The target is PTS cellobiose transporter subunit IIA.

Target sequence: MNYQDKILKVIIHAGNAKSHIYEALHCAKKGDFKKCDEYMESANEEILEAQKIQTSLINKDAEGKNVEISMLLIHSQDHLMTCLSERNLVKEIIDLRKELKLNK

Starting antibody Fv: VH: EVQLVQSGAEVKKPGASVKVSCKASGYNLLDYIMHWVRQAPGQGLEWIGYILAKLDMTTYRRKFQGRVTMTADTSTSTVYMELSSLRSEDTAVYYCARDELASLSGALDYWGQGTLVTVSS VL: DVQVTQSPSSLSASVGDRVTITCRSSQSVQDSDGDNYLSWYLHKPGKAPQLLIYEVSKRASGVPDRFSGSGSGTDFTLTISSLQPEDFATYYCQQAYGGRITFGQGTKVEIK

This is the structural model for those sequences.
């Protein structure tokens, strides 16, 4: 059983997604919207994987609980949820930069 | 009993839009990814994209980017796919199909009955 | 995008024959966690596709054991050990790496 390892993978995938999100924003600031979109796609792939693992953990955790492990699970939620929030805001900023470029 | 029931056939003119619905019953929509797949006459299966309603996250195949929008109404357990700027080559049967989030498989275990969209002058 | 190529495009076979369909992806369908995103479907005219095999080799619920899947990396195989009259259909392989799906072009299996 890789329960703790799966929790750590959620944190890793969320961290990777966050890194891709800010690389996308960096590209958008330079006007390289092709590379920006590629980074946002990579972020979505990492987020999907994190969410799949997290949902799988919740289903298995209902069968047997470890209180110490559940605090690490809560921490992994922090990483995933903050990543999602940042993704949504960065996506709006990218859309605004694209709109500004088209209007010039 | 798991069911995916899609809206009825549509006939559209080039340049119009179509919005196909897929009502899910017998399971919790938030535990699944909903994919859309189409098949044009005489052609194979073509993936359009997905919506993960739990996160309000969508991903579209690049050829449809800018023309497709997927939304979900969790209160009615219904997912929608809207395709705009229709062309004759968009004539196809459109399917919704679910992908269990926790299975880690990417497999489409249940499919809607299909919705024929015909685009003709 | 990951490309997926099936072989053959069509075949004719008799009831009782062993049928093998191959699927090649342009890149590995295995993610960094070791999960393999390769599935097989059966599709008959006028019906929705039916899942046969997921995770390379696992049979979906209610699928007869004459259907088996194998493979790794980029090369995968669906085998029907003894073809039955109801197995006349078009078969698709599917990859789902990164949540993006690609289907093979299909293999039409004709009885006779």
């Amino acid at each position: 059983m890789n329960y703790q390892d799966k929790i750590l993978k959620v944190i890793i995938h969320a961290g990777n997604a966050k890194s891709h999100i800010y690389e996308a924003l960096h590209c958008a600031k330079k006007g390289d919207f092709k590379k920006c979109d590629e980074y946002m796609e990579s972020a979505n792939e990492e987020i999907l994987e994190a969410q799949k693992i997290q949902t799988s953990l919740i289903n298995k955790d209902a069968e047997g609980k470890n209180v110490e492990i559940s605090m690490l699970l809560i921490h992994s939620q922090d990483h995933l949820m903050t990543c999602l929030s940042e993704r949504n805001l960065v996506k709006e900023i990218i859309d605004l930069r694209k709109e500004l470029k088209l209007n010039k | 009993e798991v069911q995916l029931v899609q809206s009825g056939a549509e006939v559209k003119k080039p340049g119009a839009s179509v919005k196909v619905s897929c009502k899910a019953s017998g399971y919790n929509l938030l535990d699944y990814i909903m994919h859309w797949v189409r098949q044009a006459p005489g052609q194979g299966l073509e993936w359009i994209g997905y919506i993960l309603a739990k996160l309000d996250m969508t991903t579209y195949r690049r050829k449809f980017q800018g023309r497709v929008t997927m939304t979900a109404d969790t209160s009615t357990s219904t997912v929608y796919m809207e395709l705009s700027s229709l062309r004759s080559e968009d004539t196809a049967v459109y399917y919704c199909a679910r992908d269990e989030l926790a299975s880690l498989s990417g497999a489409l275990d249940y499919w809607g009955q299909g919705t024929l969209v015909t685009v003709s002058s | 995008d990951v490309q997926v190529t099936q072989s053959p495009s069509s075949l004719s076979a008799s009831v009782g024959d062993r049928v093998t369909i191959t699927c090649r992806s342009s890149q590995s369908v295995q993610d960094s966690d070791g999960d393999n995103y390769l599935s097989w479907y059966l599709h008959k005219p006028g019906k929705a596709p039916q899942l046969l095999i997921y995770e390379v080799s696992k049979r979906a619920s209610g699928v007869p054991d004459r259907f088996s899947g194998s493979g790794s990396g980029t090369d995968f195989t669906l085998t029907i050990s003894s073809l039955q009259p109801e197995d006349f259909a078009t078969y698709y392989c599917q990859q789902a790496y990164g949540g993006r799906i690609t289907f093979g072009q299909g293999t039409k299996v004709e009885i006779k």

Every structure and binding outcome described here is a computational prediction, not a measurement.

## Variant 1: H:Tyr50

The first substitution is H:tyrosine 50 to asparagine. (H: and L: mark the binder's heavy and light chains, each numbered sequentially; unprefixed residues are the target's.) In the template, meaning the best design so far, the tyrosine rests against Leu48.

For binding to the target, the substitution is predicted to be very harmful. No reliable pose emerges, perhaps because a small amide cannot cover a leucine as an aromatic ring does. Tyrosine stays.

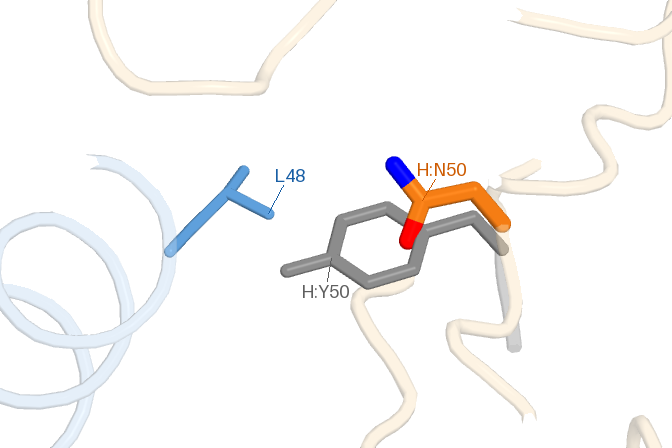
H:Tyrosine 50 to asparagine beside Leu48, with the old side chain gray, the new one orange and target residues blue. The close-ups each come from a single predicted structure, whose polar contacts are dashed; the description keeps to bonds found in a majority of the models.

## Variant 2: H:Met57

H:Met57 lies across Asn44, Ile47 and Leu48, and here becomes isoleucine. Relative to the template, predicted binding deteriorates sharply. The binder cannot be placed with confidence, so its new contacts are unknown. A shorter, branched side chain may lack the reach to span these residues, and methionine is retained.

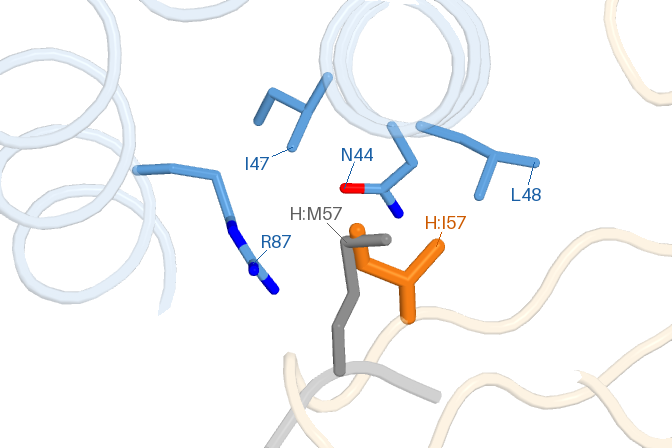
H:Methionine 57 to isoleucine, with Asn44, Ile47, Leu48 and Arg87.

## Variant 3: H:Leu52

H:Leu52 only grazes Leu48 and Gln51. If it is changed to phenylalanine, the binder is expected to bind about as strongly. The ring settles against both residues, and L:Asp35 gains a salt bridge to Lys52, but H:Ile33 leaves Leu48 and H:Leu104 leaves Lys52. Such gains and losses may cancel, and the template is unchanged.

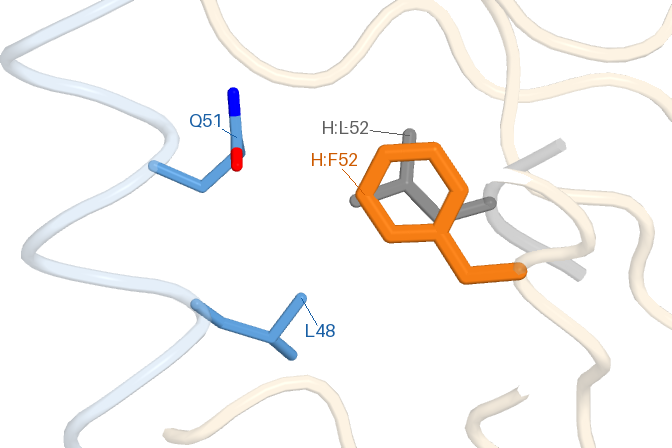
H:Leucine 52 to phenylalanine, with Leu48 and Gln51.

## Variant 4: L:Arg100

Changing L:arginine 100 to tyrosine replaces a residue that forms a salt bridge with Glu41. The computed effect on binding is harmful, and no dependable pose is found. A neutral ring cannot supply the positive charge that suits this acidic patch, which probably explains the loss. Arginine stays.

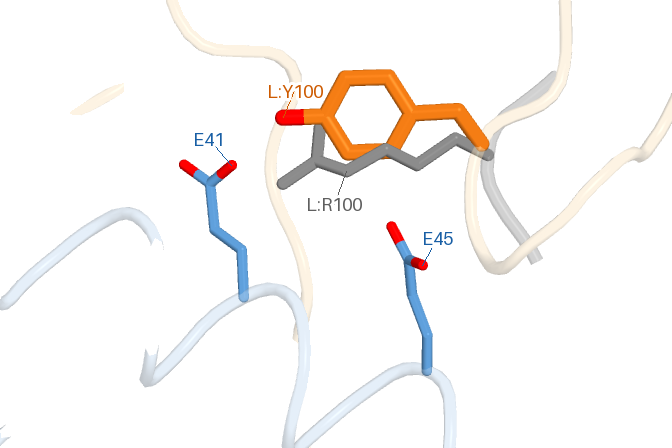
L:Arginine 100 to tyrosine, superimposed on the template's pose, with Glu41 and Glu45.

## Variant 5: L:Ser32

The substitution L:serine 32 to glycine removes a side chain with no lasting target contact. Relative to the template, modelled binding is essentially unchanged. Glycine makes no stable contact either, suggesting that the serine side chain contributes little. The substitution is not carried forward.

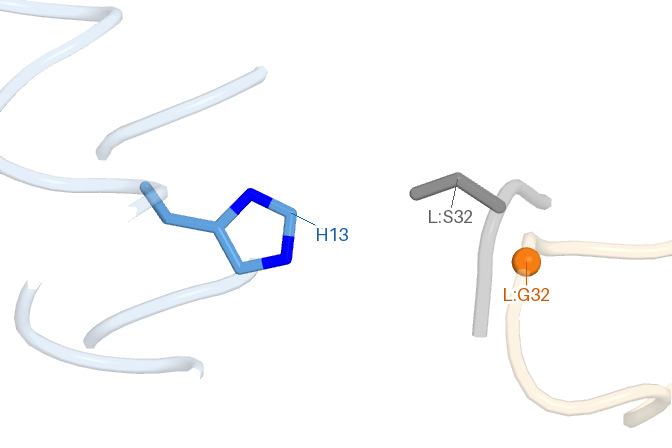
L:Serine 32 to glycine, with His13.

## Variant 6: H:Thr59

H:Thr59 lightly brushes Asn44. If it is changed to lysine, the binder is predicted to bind far less strongly. The complex has no well-defined pose, so contacts cannot explain the result. Possibly a long, charged side chain does not fit where the compact threonine sits, even with target glutamates nearby. Threonine is kept.

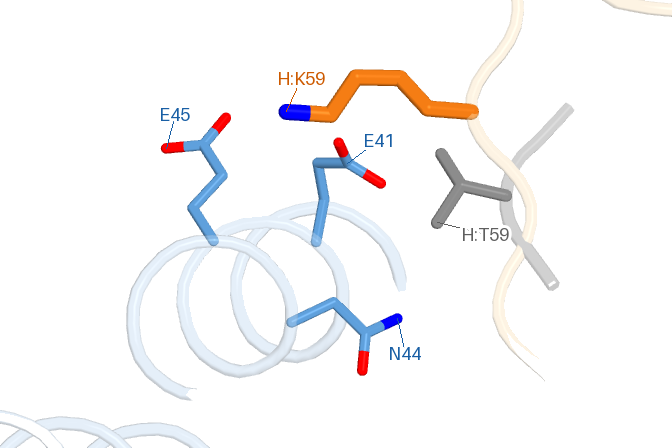
H:Threonine 59 to lysine, with Glu41, Asn44 and Glu45.

## Variant 7: H:Leu55

This variant changes H:leucine 55 to isoleucine, at a position that touches Gln51 and Leu84. For binding to the target, the substitution is predicted to be beneficial, and the variant becomes the template.

Isoleucine keeps both contacts. Around it, H:Leu52 closes on Gln51, H:Lys54 hydrogen-bonds to Thr55, and H:Met57 reaches Arg87. Moving the branch nearer the backbone seems to seat the whole loop better.

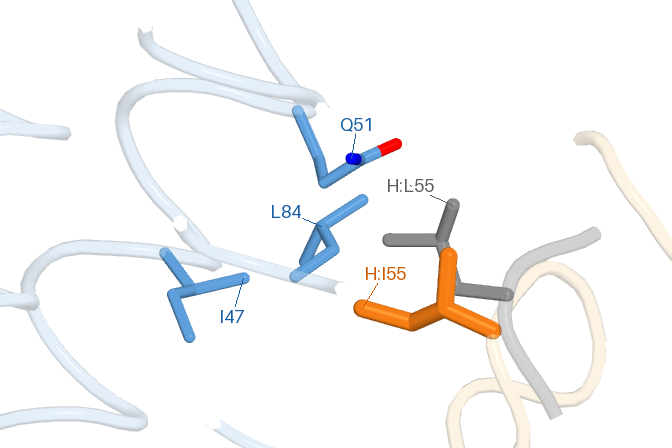
H:Leucine 55 to isoleucine, with Ile47, Gln51 and Leu84.

## Variant 8: H:Leu52

H:Leu52, which now leans on Gln51, is changed to aspartate. Relative to the template, predicted binding improves, and the substitution is carried forward.

Aspartate forms a hydrogen bond with Gln51, whose amide is a natural donor to a carboxylate, and H:Ala102 regains contact with Thr55. These gains apparently outweigh the contacts lost between H:Ile33 and Leu48, H:Lys54 and Thr55, and H:Ile55 and Gln51.

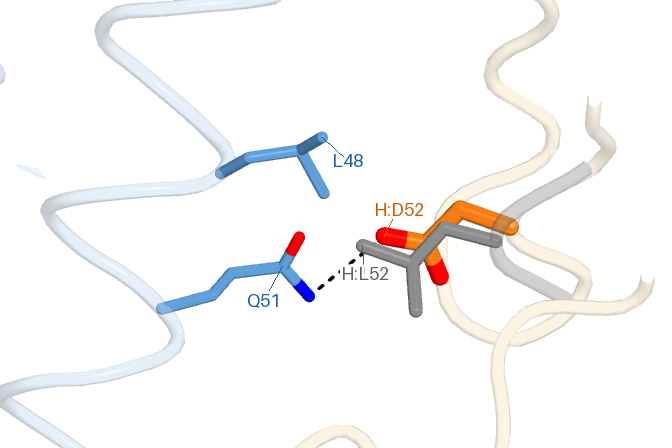
H:Leucine 52 to aspartate, with Leu48 and Gln51.

## Variant 9: H:Tyr50

H:Tyr50 still rests on Leu48. If it is changed to tryptophan, the binder is expected to bind much less strongly. The indole touches both Asn44 and Leu48, but the losses include the hydrogen bond from H:Thr59 to Asn44 and the salt bridge from H:Arg62 to Glu41. The larger ring probably displaces these polar partners, and tyrosine stays.

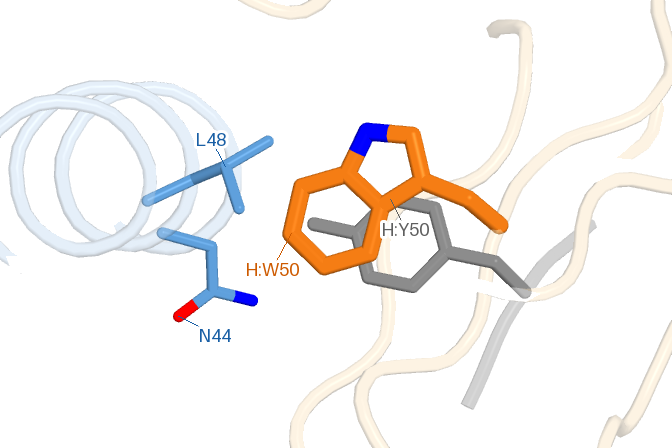
H:Tyrosine 50 to tryptophan, with Asn44 and Leu48.

## Variant 10: L:Asp35

The substitution L:aspartate 35 to tyrosine replaces a salt-bridge partner of Lys52. For binding, it is computed to be inconsequential. The ring lies against Met1 and the heavy chain gains some packing, while L:Tyr37 loses its hydrogen bond to Lys52 and L:Arg100 its salt bridge to Glu41. The trade appears roughly even, and aspartate remains.

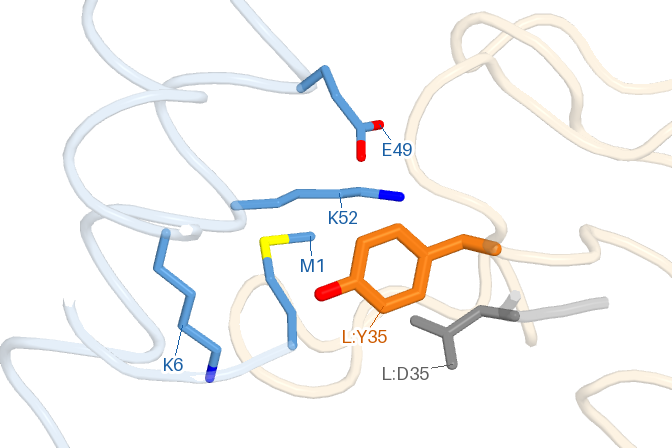
L:Aspartate 35 to tyrosine, with Met1, Lys6, Glu49 and Lys52.

## Variant 11: L:Tyr37

L:Tyr37, hydrogen-bonded to Lys52, is changed to isoleucine. Relative to the template, modelled binding improves, and this variant takes its place.

Isoleucine has no persistent target contact of its own. However, L:Asp33 gains a salt bridge to Lys52, H:Ile55 returns to Gln51, and H:Leu101 meets Thr55. The benefit is probably indirect, with removal of the phenol freeing the lysine for a charged partner.

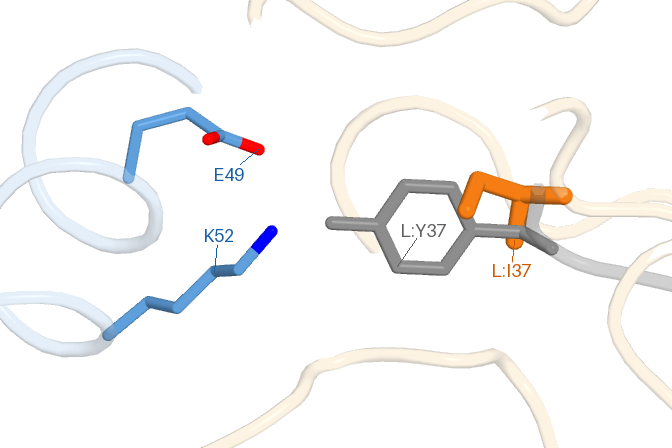
L:Tyrosine 37 to isoleucine, with Glu49 and Lys52.

## Variant 12: H:Met57

H:Met57 now spans Asn44, Ile47, Leu48 and Arg87. If it is changed to leucine, the binder is predicted to bind less strongly. Leucine loses Leu48 while holding the others. Together with the isoleucine result, this suggests that the site needs methionine's length and flexibility as well as its hydrophobicity. Methionine stays.

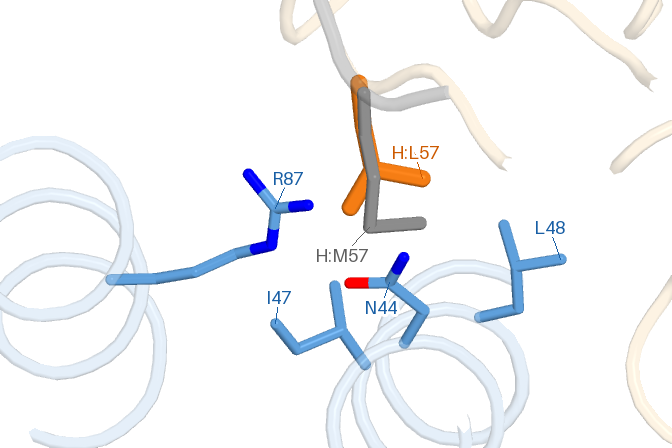
H:Methionine 57 to leucine, with Asn44, Ile47, Leu48 and Arg87.

## Variant 13: H:Ser103

This variant changes H:serine 103 to tryptophan, at a position in marginal contact with Lys52. The predicted effect on binding is very harmful. Tryptophan merely skims Asn59, while H:Leu101 shifts from Thr55 toward Leu48 and Lys52, H:Leu104 leaves Leu48, and H:Ile55 leaves Gln51. The added bulk seems to rearrange the loop for little return, and serine is kept.

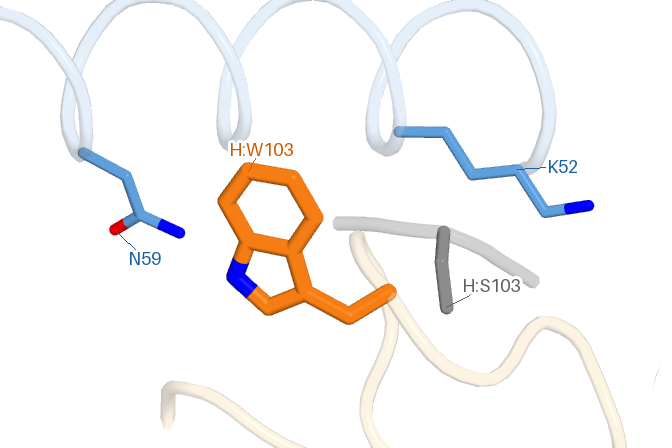
H:Serine 103 to tryptophan, with Lys52 and Asn59.

## Variant 14: H:Ile55

Changing H:isoleucine 55 to leucine puts the starting residue back against Gln51 and Leu84. Relative to the template, computed binding deteriorates. Leucine holds both partners, but H:Tyr50 and H:Met57 lose Leu48, and H:Leu101 again shifts away from Thr55. Isoleucine stays, its advantage apparently lying in how it positions its neighbours.

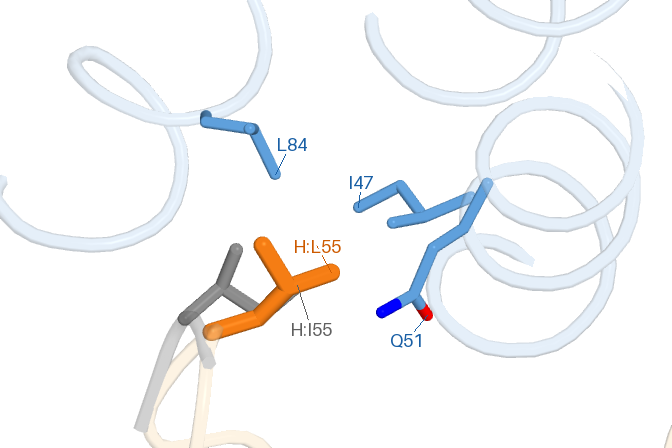
H:Isoleucine 55 to leucine, with Ile47, Gln51 and Leu84.

## Variant 15: L:Gly98

L:Gly98 has only glancing contact with Glu45 and Leu48. If it is changed to lysine, the binder is expected to bind about as strongly. Lysine lies along Glu45 and forms a salt bridge with Glu46, and Lys52 exchanges L:Asp31 for heavy-chain partners. Lost packing by H:Ile55 and H:Leu104 may offset the new charge pairing. The template keeps glycine.

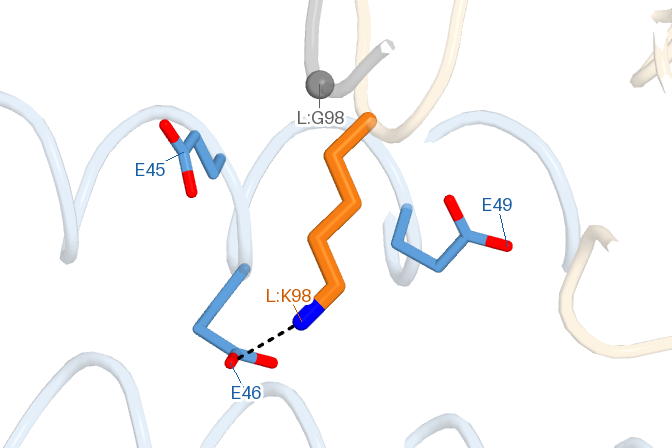
L:Glycine 98 to lysine, with Glu45, Glu46 and Glu49.

## Variant 16: H:Ile55

The substitution H:isoleucine 55 to tyrosine places a ring at the position touching Gln51 and Leu84. For binding to the target, it is predicted to be very harmful. Tyrosine retains both contacts and adds a hydrogen bond to Gln54, yet H:Met57 and H:Leu104 come off Leu48. Accommodating the ring probably costs more than the hydrogen bond repays, and isoleucine remains.

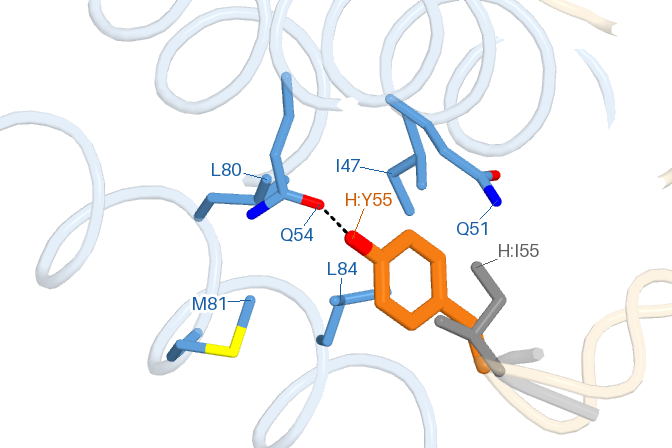
H:Isoleucine 55 to tyrosine, with Ile47, Gln51, Gln54, Leu80, Met81 and Leu84.

## Variant 17: H:Tyr50

Here H:Tyr50, which covers Leu48, becomes methionine. Relative to the template, predicted binding deteriorates greatly. Methionine also touches Leu48, so the contacts do not explain the drop. Taken with the asparagine and tryptophan results, it suggests that tyrosine's particular size and flat shape matter. The template is unchanged.

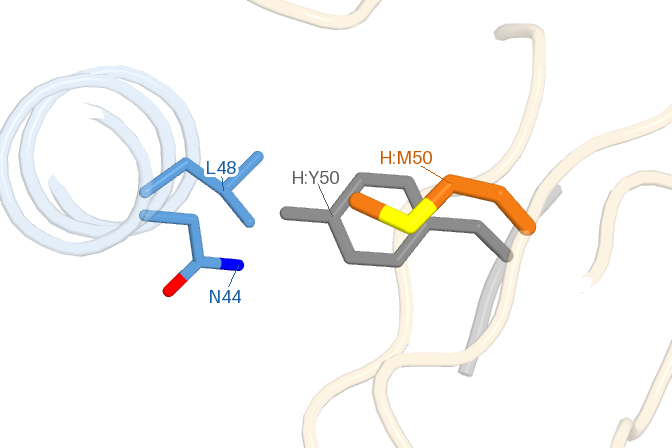
H:Tyrosine 50 to methionine, with Asn44 and Leu48.

## Variant 18: H:Ser103

H:Ser103 just reaches Lys52. If it is changed to glycine, the binder is expected to bind less strongly. Glycine makes no lasting contact, and H:Tyr50, H:Met57 and H:Leu104 all lose Leu48. Serine, which is retained, may support a loop shape that glycine loosens and tryptophan crowds.

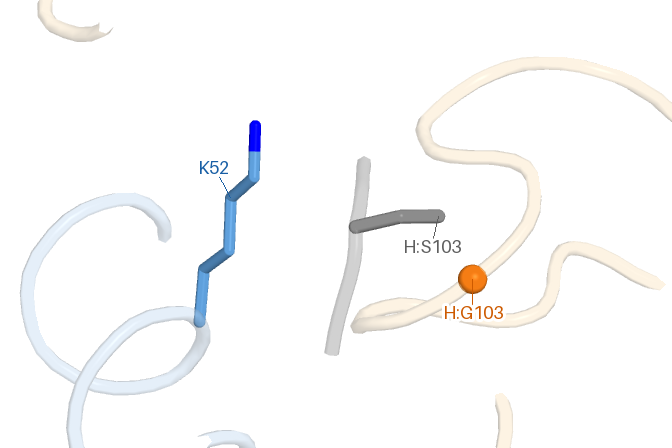
H:Serine 103 to glycine, with Lys52.

## The final design and what the target favors

The best design is variant 11, which combines H:leucine 55 to isoleucine, H:leucine 52 to aspartate and L:tyrosine 37 to isoleucine. Its interface is modelled with confidence, and it is predicted to bind far better than the starting Fv.

Final sequence: VH: EVQLVQSGAEVKKPGASVKVSCKASGYNLLDYIMHWVRQAPGQGLEWIGYIDAKIDMTTYRRKFQGRVTMTADTSTSTVYMELSSLRSEDTAVYYCARDELASLSGALDYWGQGTLVTVSS VL: DVQVTQSPSSLSASVGDRVTITCRSSQSVQDSDGDNILSWYLHKPGKAPQLLIYEVSKRASGVPDRFSGSGSGTDFTLTISSLQPEDFATYYCQQAYGGRITFGQGTKVEIK

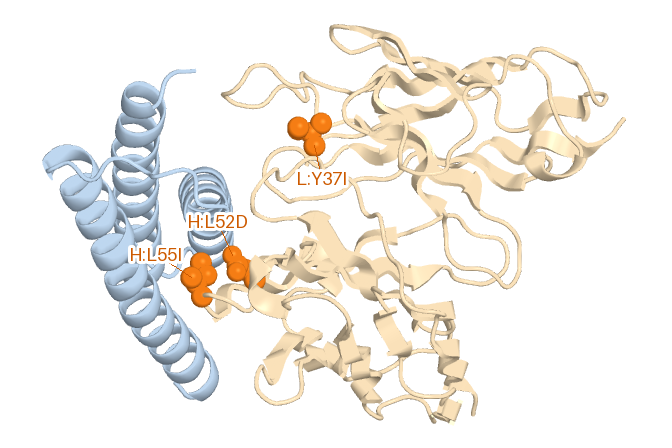
The whole final complex, with the target pale blue, the binder pale orange and the side chains that differ from the start as orange spheres.

The predictions favor a binder that covers the helical surface around Leu48 with closely fitted side chains: tyrosine at H:50, flexible methionine at H:57, and isoleucine at H:55 against Gln51 and Leu84. H:Leu101, H:Ala102 and H:Leu104 extend this cover to Lys52 and Thr55, although no variant tests them.

Around that patch, the favored residues are polar. Aspartate at H:52 hydrogen-bonds to Gln51, and threonine at H:59 to Asn44. H:Arg62 and L:Arg100 pair with Glu41, while L:Asp31 and L:Asp33 engage Lys52, the latter also reaching Lys9. Isoleucine at L:37 and serine at H:103 appear to help indirectly.

The predictions argue against replacing H:Tyr50, branching at H:57, large rings at H:55 or H:103, glycine at H:103, lysine at H:59 and a neutral ring at L:100. They also show little reward for an added contact when it unsettles the neighbouring ones.